# Reading a nanobody interface, one step at a time

The target is a gluconate 2-dehydrogenase subunit 3 family protein from Pseudomonadota, possibly one domain of it.

Target sequence: MSNEPLTALECSVLDRLADTLIPPARDAICASQAGVSGPLLVQAETYAPDLPGRLRAVVSEATGIEPAAALTALKLRDSAAYDAFCETIAAIYFLSPQVRATIGFAGREPKPARVEVSDLEDLLMPVLEAGFAPRAV

The site is a largely helical surface with adjoining loops, and the binder is a 119-residue nanobody. Numbering runs sequentially along each chain and follows no antibody scheme.

Starting binder: QVQLVESGGGLVQAGGTLKLSCAASGSVSSAQLMAWYRQAPGKQRELVASIIAGIVTDYADSVKGRFTISKDNAENTLYLRMNSLKPEDTAVYYCKAVRISDPRWYEYWGQGTQVTVSS

At the outset, the binder's Gln32 and Leu33 (CDR1), Ile52 (CDR2), and Val98 and Ile100 (CDR3) surround target Phe94. Every structure and outcome here comes from computation, with nothing measured in an assay. Each step makes substitutions in the binder and is compared with the current lead, the best design so far.

## Step 1

Problem: Say whether L33A, Y59E and I100F together hurt or help predicted binding.

Solution: They hurt. Binder Leu33 lies against target Phe94, and binder Ile100 nestles among target Ile22, Ala90, Tyr93 and Phe94. Position 59 in CDR2 has no stable contact. The variant cannot be placed reliably, but alanine may leave a gap while phenylalanine crowds its neighbours.

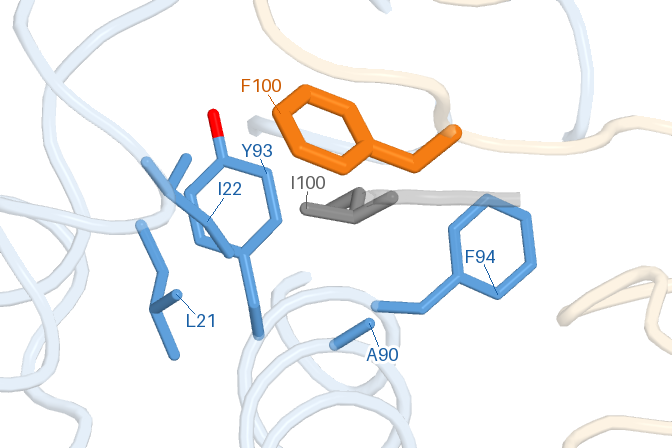
I100F is shown with the old side chain gray, the new one orange, and target residues including Ile22, Tyr93 and Phe94 blue. In every panel, a dashed line is a polar contact in that particular model; only those that persist from model to model count as bonds in the text.

## Step 2

Problem: Do L33I and T57D render the binder less effective in the prediction?

Solution: Yes, less effective, and its position becomes uncertain. Isoleucine branches closer to the backbone than leucine and may fit target Phe94 poorly. The new charge at CDR2 position 57, previously without a lasting contact, could also matter.

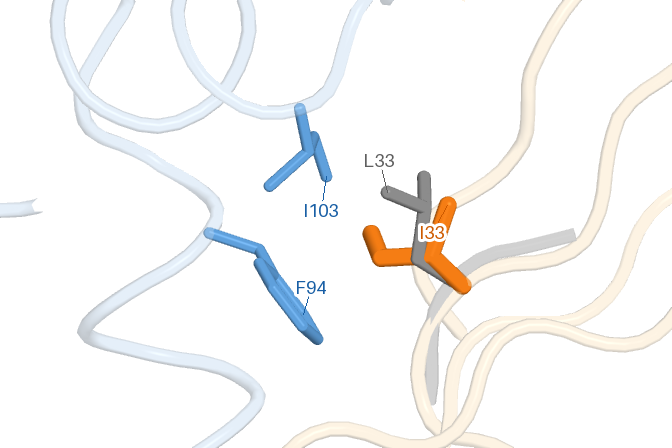
L33I is overlaid on the earlier pose beside target Phe94 and Ile103.

## Step 3

Problem: Does the I52W, I100Y variant represent an improvement in modelled binding?

Solution: No, a large regression. Binder Ile52 rests on target Ala91, Phe94 and Leu95, while binder Ile100 also touches Phe94. No dependable pose emerges, perhaps because two aromatic rings need more room than this patch offers.

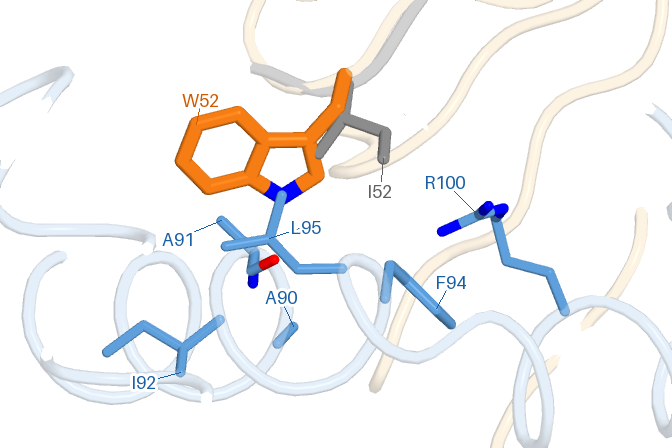
I52W is overlaid on the earlier pose near target Ala91, Phe94 and Leu95.

## Step 4

Problem: Can I52V with W105L be regarded as beneficial for predicted engagement?

Solution: Yes, and the variant becomes the current lead. The smaller binder Val52 keeps target Ala91, Phe94 and Leu95. In CDR3, position 105 trades target Ala28, Tyr93 and Ile103 for Phe94. Less bulk may let the binder settle into its shifted pose.

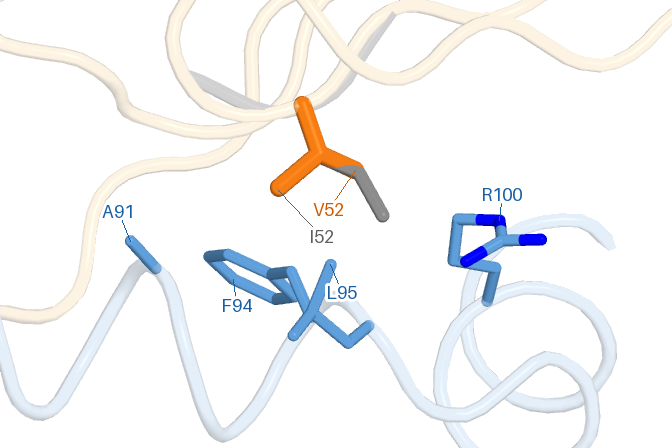
I52V appears near target Ala91, Phe94 and Leu95, with the old binder laid onto the new pose.

## Step 5

Problem: Tell me whether the S50D, V98S, P103T variant gains or loses predicted affinity.

Solution: It gains greatly, and all three carry forward. In CDR2, Ser50 only grazes target Arg100, whereas Asp50 forms a salt bridge with it. As the binder moves, Ser98 loosens its hold on target Phe94 and Ile103, and CDR3 position 103 goes from brushing target Pro23 to resting on Leu21. The charge pair is a plausible contributor, though it is not tested alone.

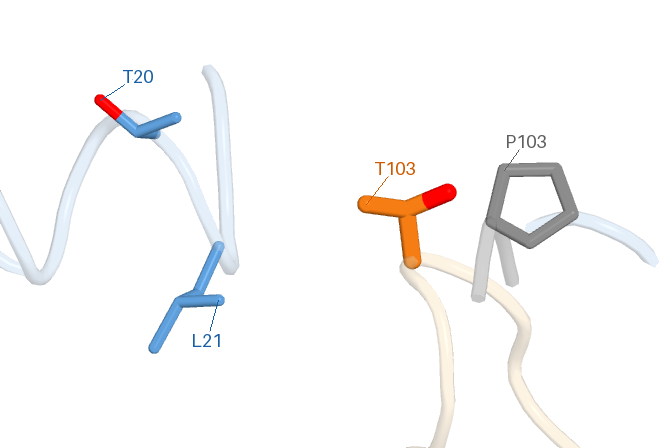
P103T appears beside target Thr20 and Leu21, with the old binder laid onto the new pose.

## Step 6

Problem: Say whether V28A and Y106F hurt or help computed binding.

Solution: They help, and both join the current lead. CDR1 position 28 has no regular contact before or after, and CDR3 position 106 loses its packing on target Val117. The pose changes, but the contacts do not explain the gain.

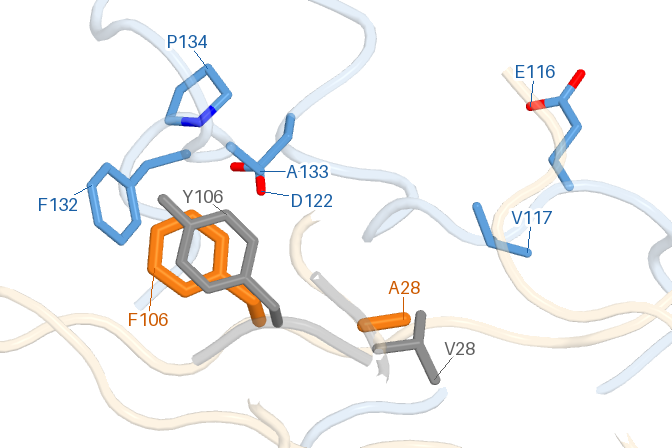
Y106F and V28A are shown with target residues including Glu116, Val117 and Pro134.

## Step 7

Problem: Do D58Y, D102Y and F106Y make the modelled binder less effective?

Solution: Yes, much less. Replacing Asp58 in CDR2 removes a second salt bridge to target Arg100. Binder Tyr102 in CDR3 finds target Tyr82, while position 106 stays unengaged. The shifted binder touches Arg100 through Thr57, but its Val56 leaves target Tyr47 and Leu95. The lost charge pair and packing probably outweigh the additions.

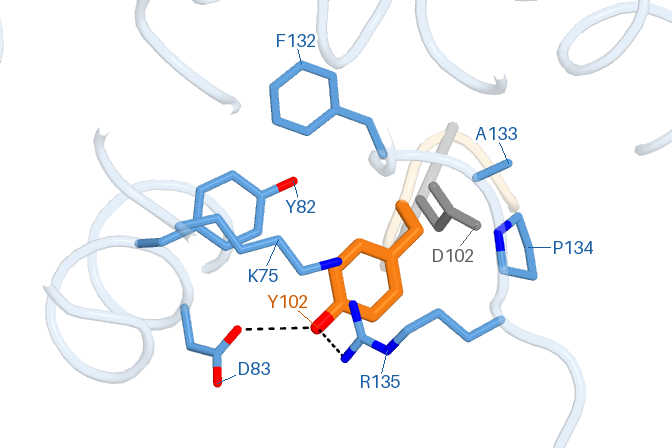
D102Y appears near target Lys75, Tyr82 and Asp83, with the old binder laid onto the new pose.

## Step 8

Problem: Does the L33I, S98T variant improve predicted binding?

Solution: No, it is a large regression, with no trustworthy pose. In the current lead, binder Leu33 touches target Phe94 and Arg100, and binder Ser98 touches Phe94. Both substitutions put a branch next to the backbone, which may crowd that ring.

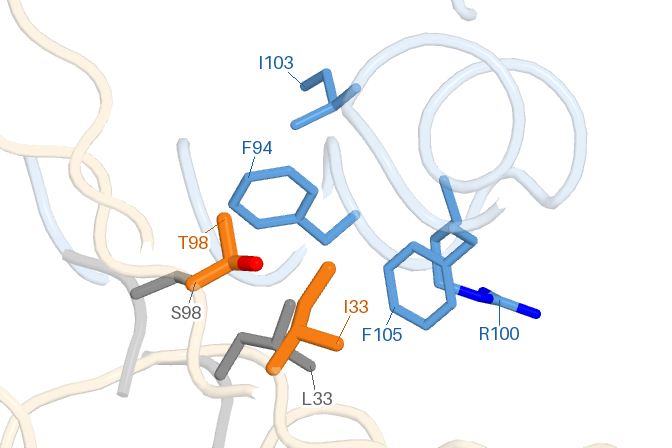
L33I and S98T are shown with target Phe94, Arg100, Ile103 and Phe105.

## Step 9

Problem: Can Q32P with V52I be considered beneficial for modelled engagement?

Solution: No, it is detrimental. Binder Pro32 keeps target Ala91 and Phe94 but loses Ala90. Binder Ile52 retains valine's contacts and adds target Arg100, and the shifted framework reaches target Pro110. Despite these additions the design slips, possibly because proline constrains CDR1.

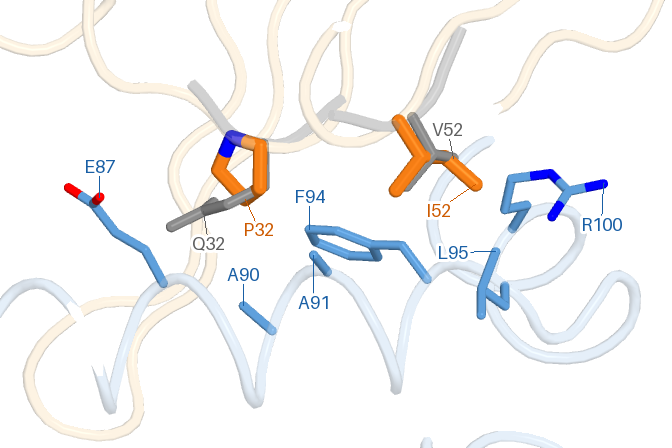
V52I and Q32P are shown with target residues including Ala90, Phe94 and Arg100.

## Step 10

Problem: Tell me whether the Q32I, F106R variant gains or loses computed affinity.

Solution: It loses heavily. Binder Ile32 touches target Ala90, Ala91 and Phe94 just as glutamine does, and the previously unengaged position 106 merely brushes target Val117. The pose shifts, but these contacts leave the drop unexplained.

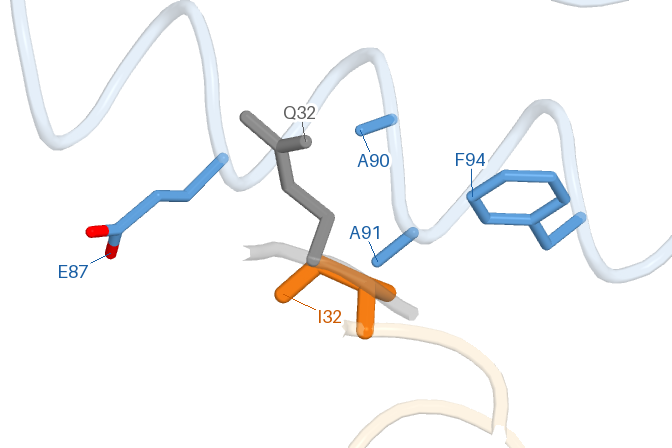
Q32I is shown beside target Glu87, Ala90, Ala91 and Phe94.

## Step 11

Problem: Say whether V52R, I55M and R99L hurt or help predicted binding.

Solution: They hurt badly, leaving no reliable placement. In the current lead, binder Val52 sits on target Ala91, Phe94 and Leu95, Ile55 in CDR2 meets target Tyr47, and Arg99 in CDR3 lacks a steady partner. A long, positive side chain at 52 probably suits neither the nonpolar patch nor nearby target Arg100.

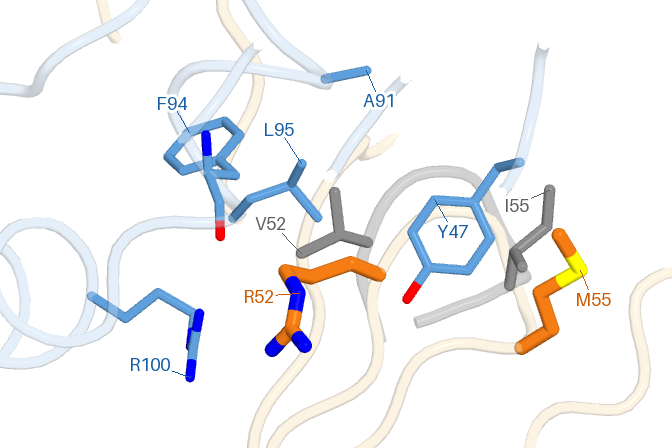
V52R and I55M are shown with target residues including Tyr47, Leu95 and Arg100.

## Step 12

Problem: Do R104W and E107R in CDR3 leave the binder less effective, as modelled?

Solution: Yes, far less. Binder position 104 gives up packing on target Pro134 for glancing contacts with Leu123 and Arg135. Binder Glu107 only skims the target, while Arg107 forms a salt bridge with target Asp119 but also approaches target Arg108. Repulsion there may offset the new bridge.

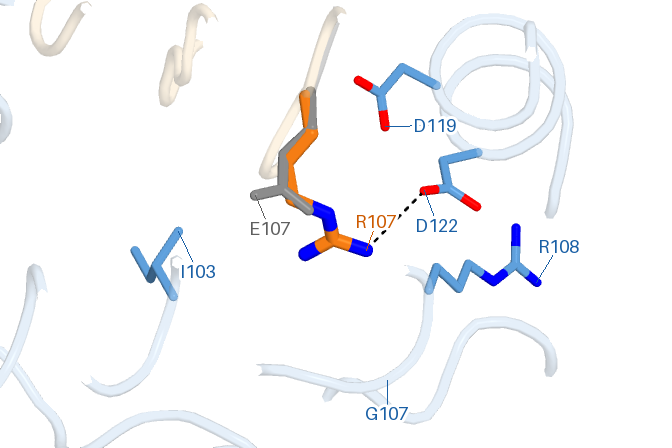
E107R is shown near target Arg108, Asp119 and Asp122.

## Step 13

Problem: Does the D50W, K96E, I100K variant represent better predicted binding?

Solution: No, a severe regression, and the pose is unresolved. The substitutions remove the acid that pairs with target Arg100, reverse a CDR3 charge grazing target Ile103 and Gly104, and put lysine where binder Ile100 fills a hydrophobic site. Any of these could be costly.

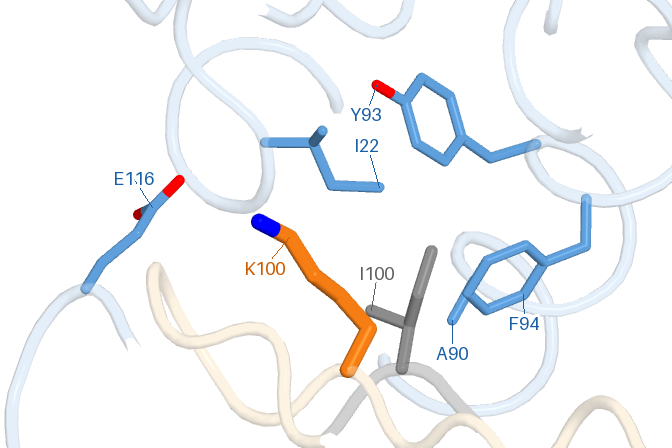
I100K is shown with target residues including Ile22, Tyr93 and Phe94.

## Step 14

Problem: Are S101R, D102E and T103I together beneficial for computed engagement?

Solution: Yes, and the variant becomes the current lead. Binder positions 101 and 102 previously have no firm contacts. Now Arg101 forms salt bridges with target Asp83 and Glu87, while Glu102 pairs with target Lys75 and hydrogen-bonds to Tyr82, perhaps thanks to its extra length. Binder Ile103 exchanges packing on target Leu21 for a backbone hydrogen bond with it, and leans on target Pro23. The repositioned framework also meets target Arg108 and Pro110.

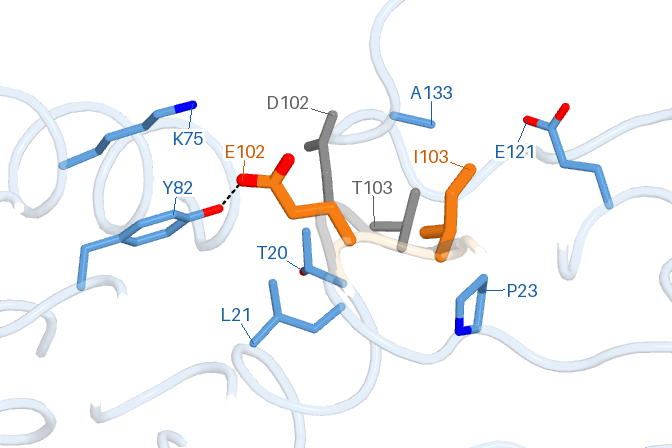
T103I and D102E are shown with target residues including Leu21, Pro23, Lys75 and Tyr82.

## Step 15

Problem: Tell me whether the R99S, L105P, E107S variant gains or loses predicted affinity.

Solution: It loses substantially. Binder Arg99 now pairs with target Glu87, a bridge serine cannot keep. Binder Leu105 rests on target Ile103 and Leu120, whereas proline hardly reaches Ile103. Position 107 stays marginal. The binder shifts and also loses Gln32's hydrogen bond to target Glu87, so the damage probably spreads beyond the substitutions.

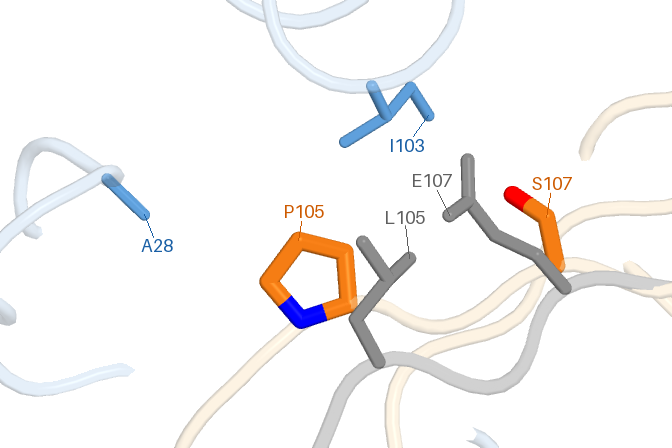
L105P and E107S appear near target Ala28 and Ile103, with the old binder laid onto the new pose.

## Step 16

Problem: Say whether L33V and I100L hurt or help modelled binding.

Solution: They hurt greatly. Binder Val33 still touches target Phe94 and Arg100, and binder Leu100 keeps all four of isoleucine's partners. The contacts do not account for the loss, which suggests that exact side-chain shape matters at one or both positions.

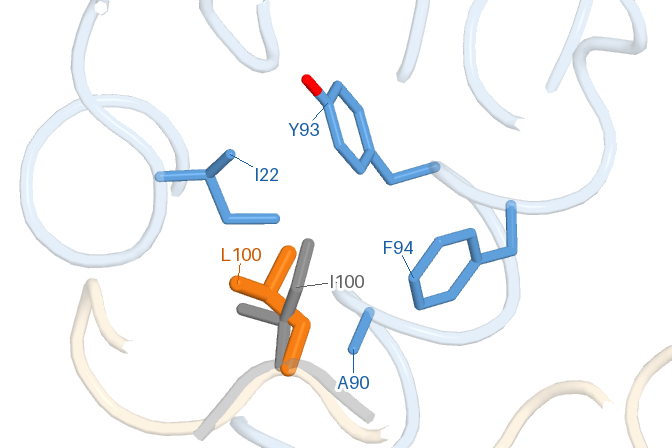
I100L is shown among target Ile22, Ala90, Tyr93 and Phe94.

## Step 17

Problem: Do D50S, E102G and I103G render the binder less effective in the prediction?

Solution: Yes, far less. Binder Ser50 loses the bridge to target Arg100, Gly102 releases target Lys75 and Tyr82, and Gly103 loses the Leu21 hydrogen bond and Pro23 packing. In the altered pose, binder Arg101 also parts from target Asp83. Two glycines may further loosen CDR3.

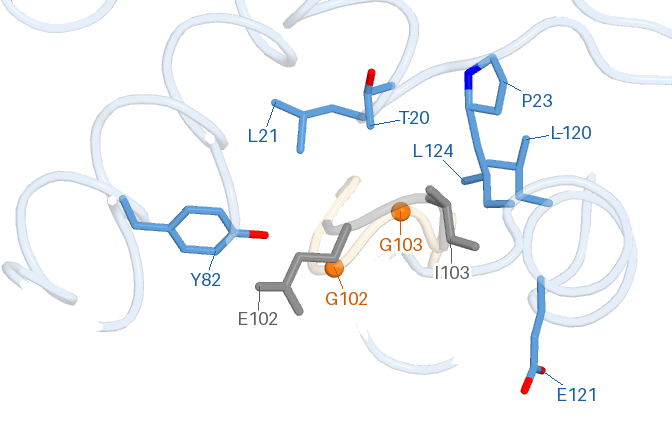
I103G and E102G are shown with target residues including Leu21, Pro23 and Tyr82.

## What this target wants

The best design comes from step 14 and has a confidently modelled interface. It carries V28A, S50D, I52V, V98S, S101R, D102E, P103I, W105L and Y106F, and is predicted to bind far better than the start.

Final binder: QVQLVESGGGLVQAGGTLKLSCAASGSASSAQLMAWYRQAPGKQRELVADIVAGIVTDYADSVKGRFTISKDNAENTLYLRMNSLKPEDTAVYYCKASRIREIRLFEYWGQGTQVTVSS

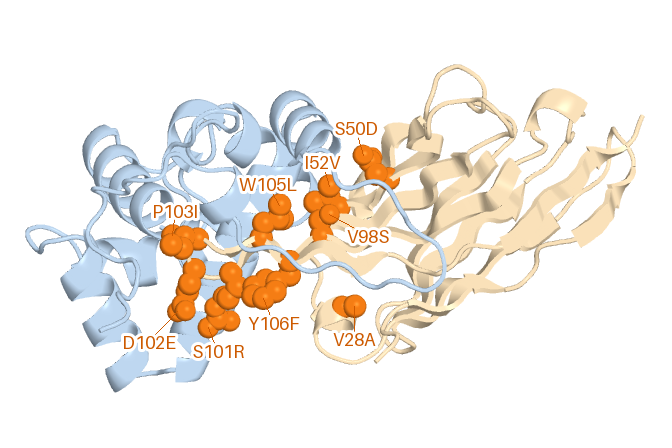
The final complex shows the target in pale blue, the binder in pale orange, and side chains that differ from the start as orange spheres.

Because substitutions always come in groups, each positional preference is an inference. The predictions favor a close-fitting core around target Phe94, made of binder Gln32, Leu33, Val52 and Ile100. Binder Ile55 and Val56 cover target Tyr47, and Leu105 meets target Ile103 and Leu120.

Around that core, they favor complementary charges. Binder Asp50 and Asp58 face target Arg100, binder Arg99 and Arg101 face the acidic patch of target Asp83 and Glu87, and binder Glu102 reaches target Lys75. Binder Ile103 secures the loop against target Leu21 and Pro23.

They disfavor bulk or charge at binder positions 52 and 100, removal of these salt bridges, and proline or glycine at the contact positions where they are tried. Even conservative swaps deserve caution, since every variant that replaces binder Leu33 or Ile100 is predicted to bind less well.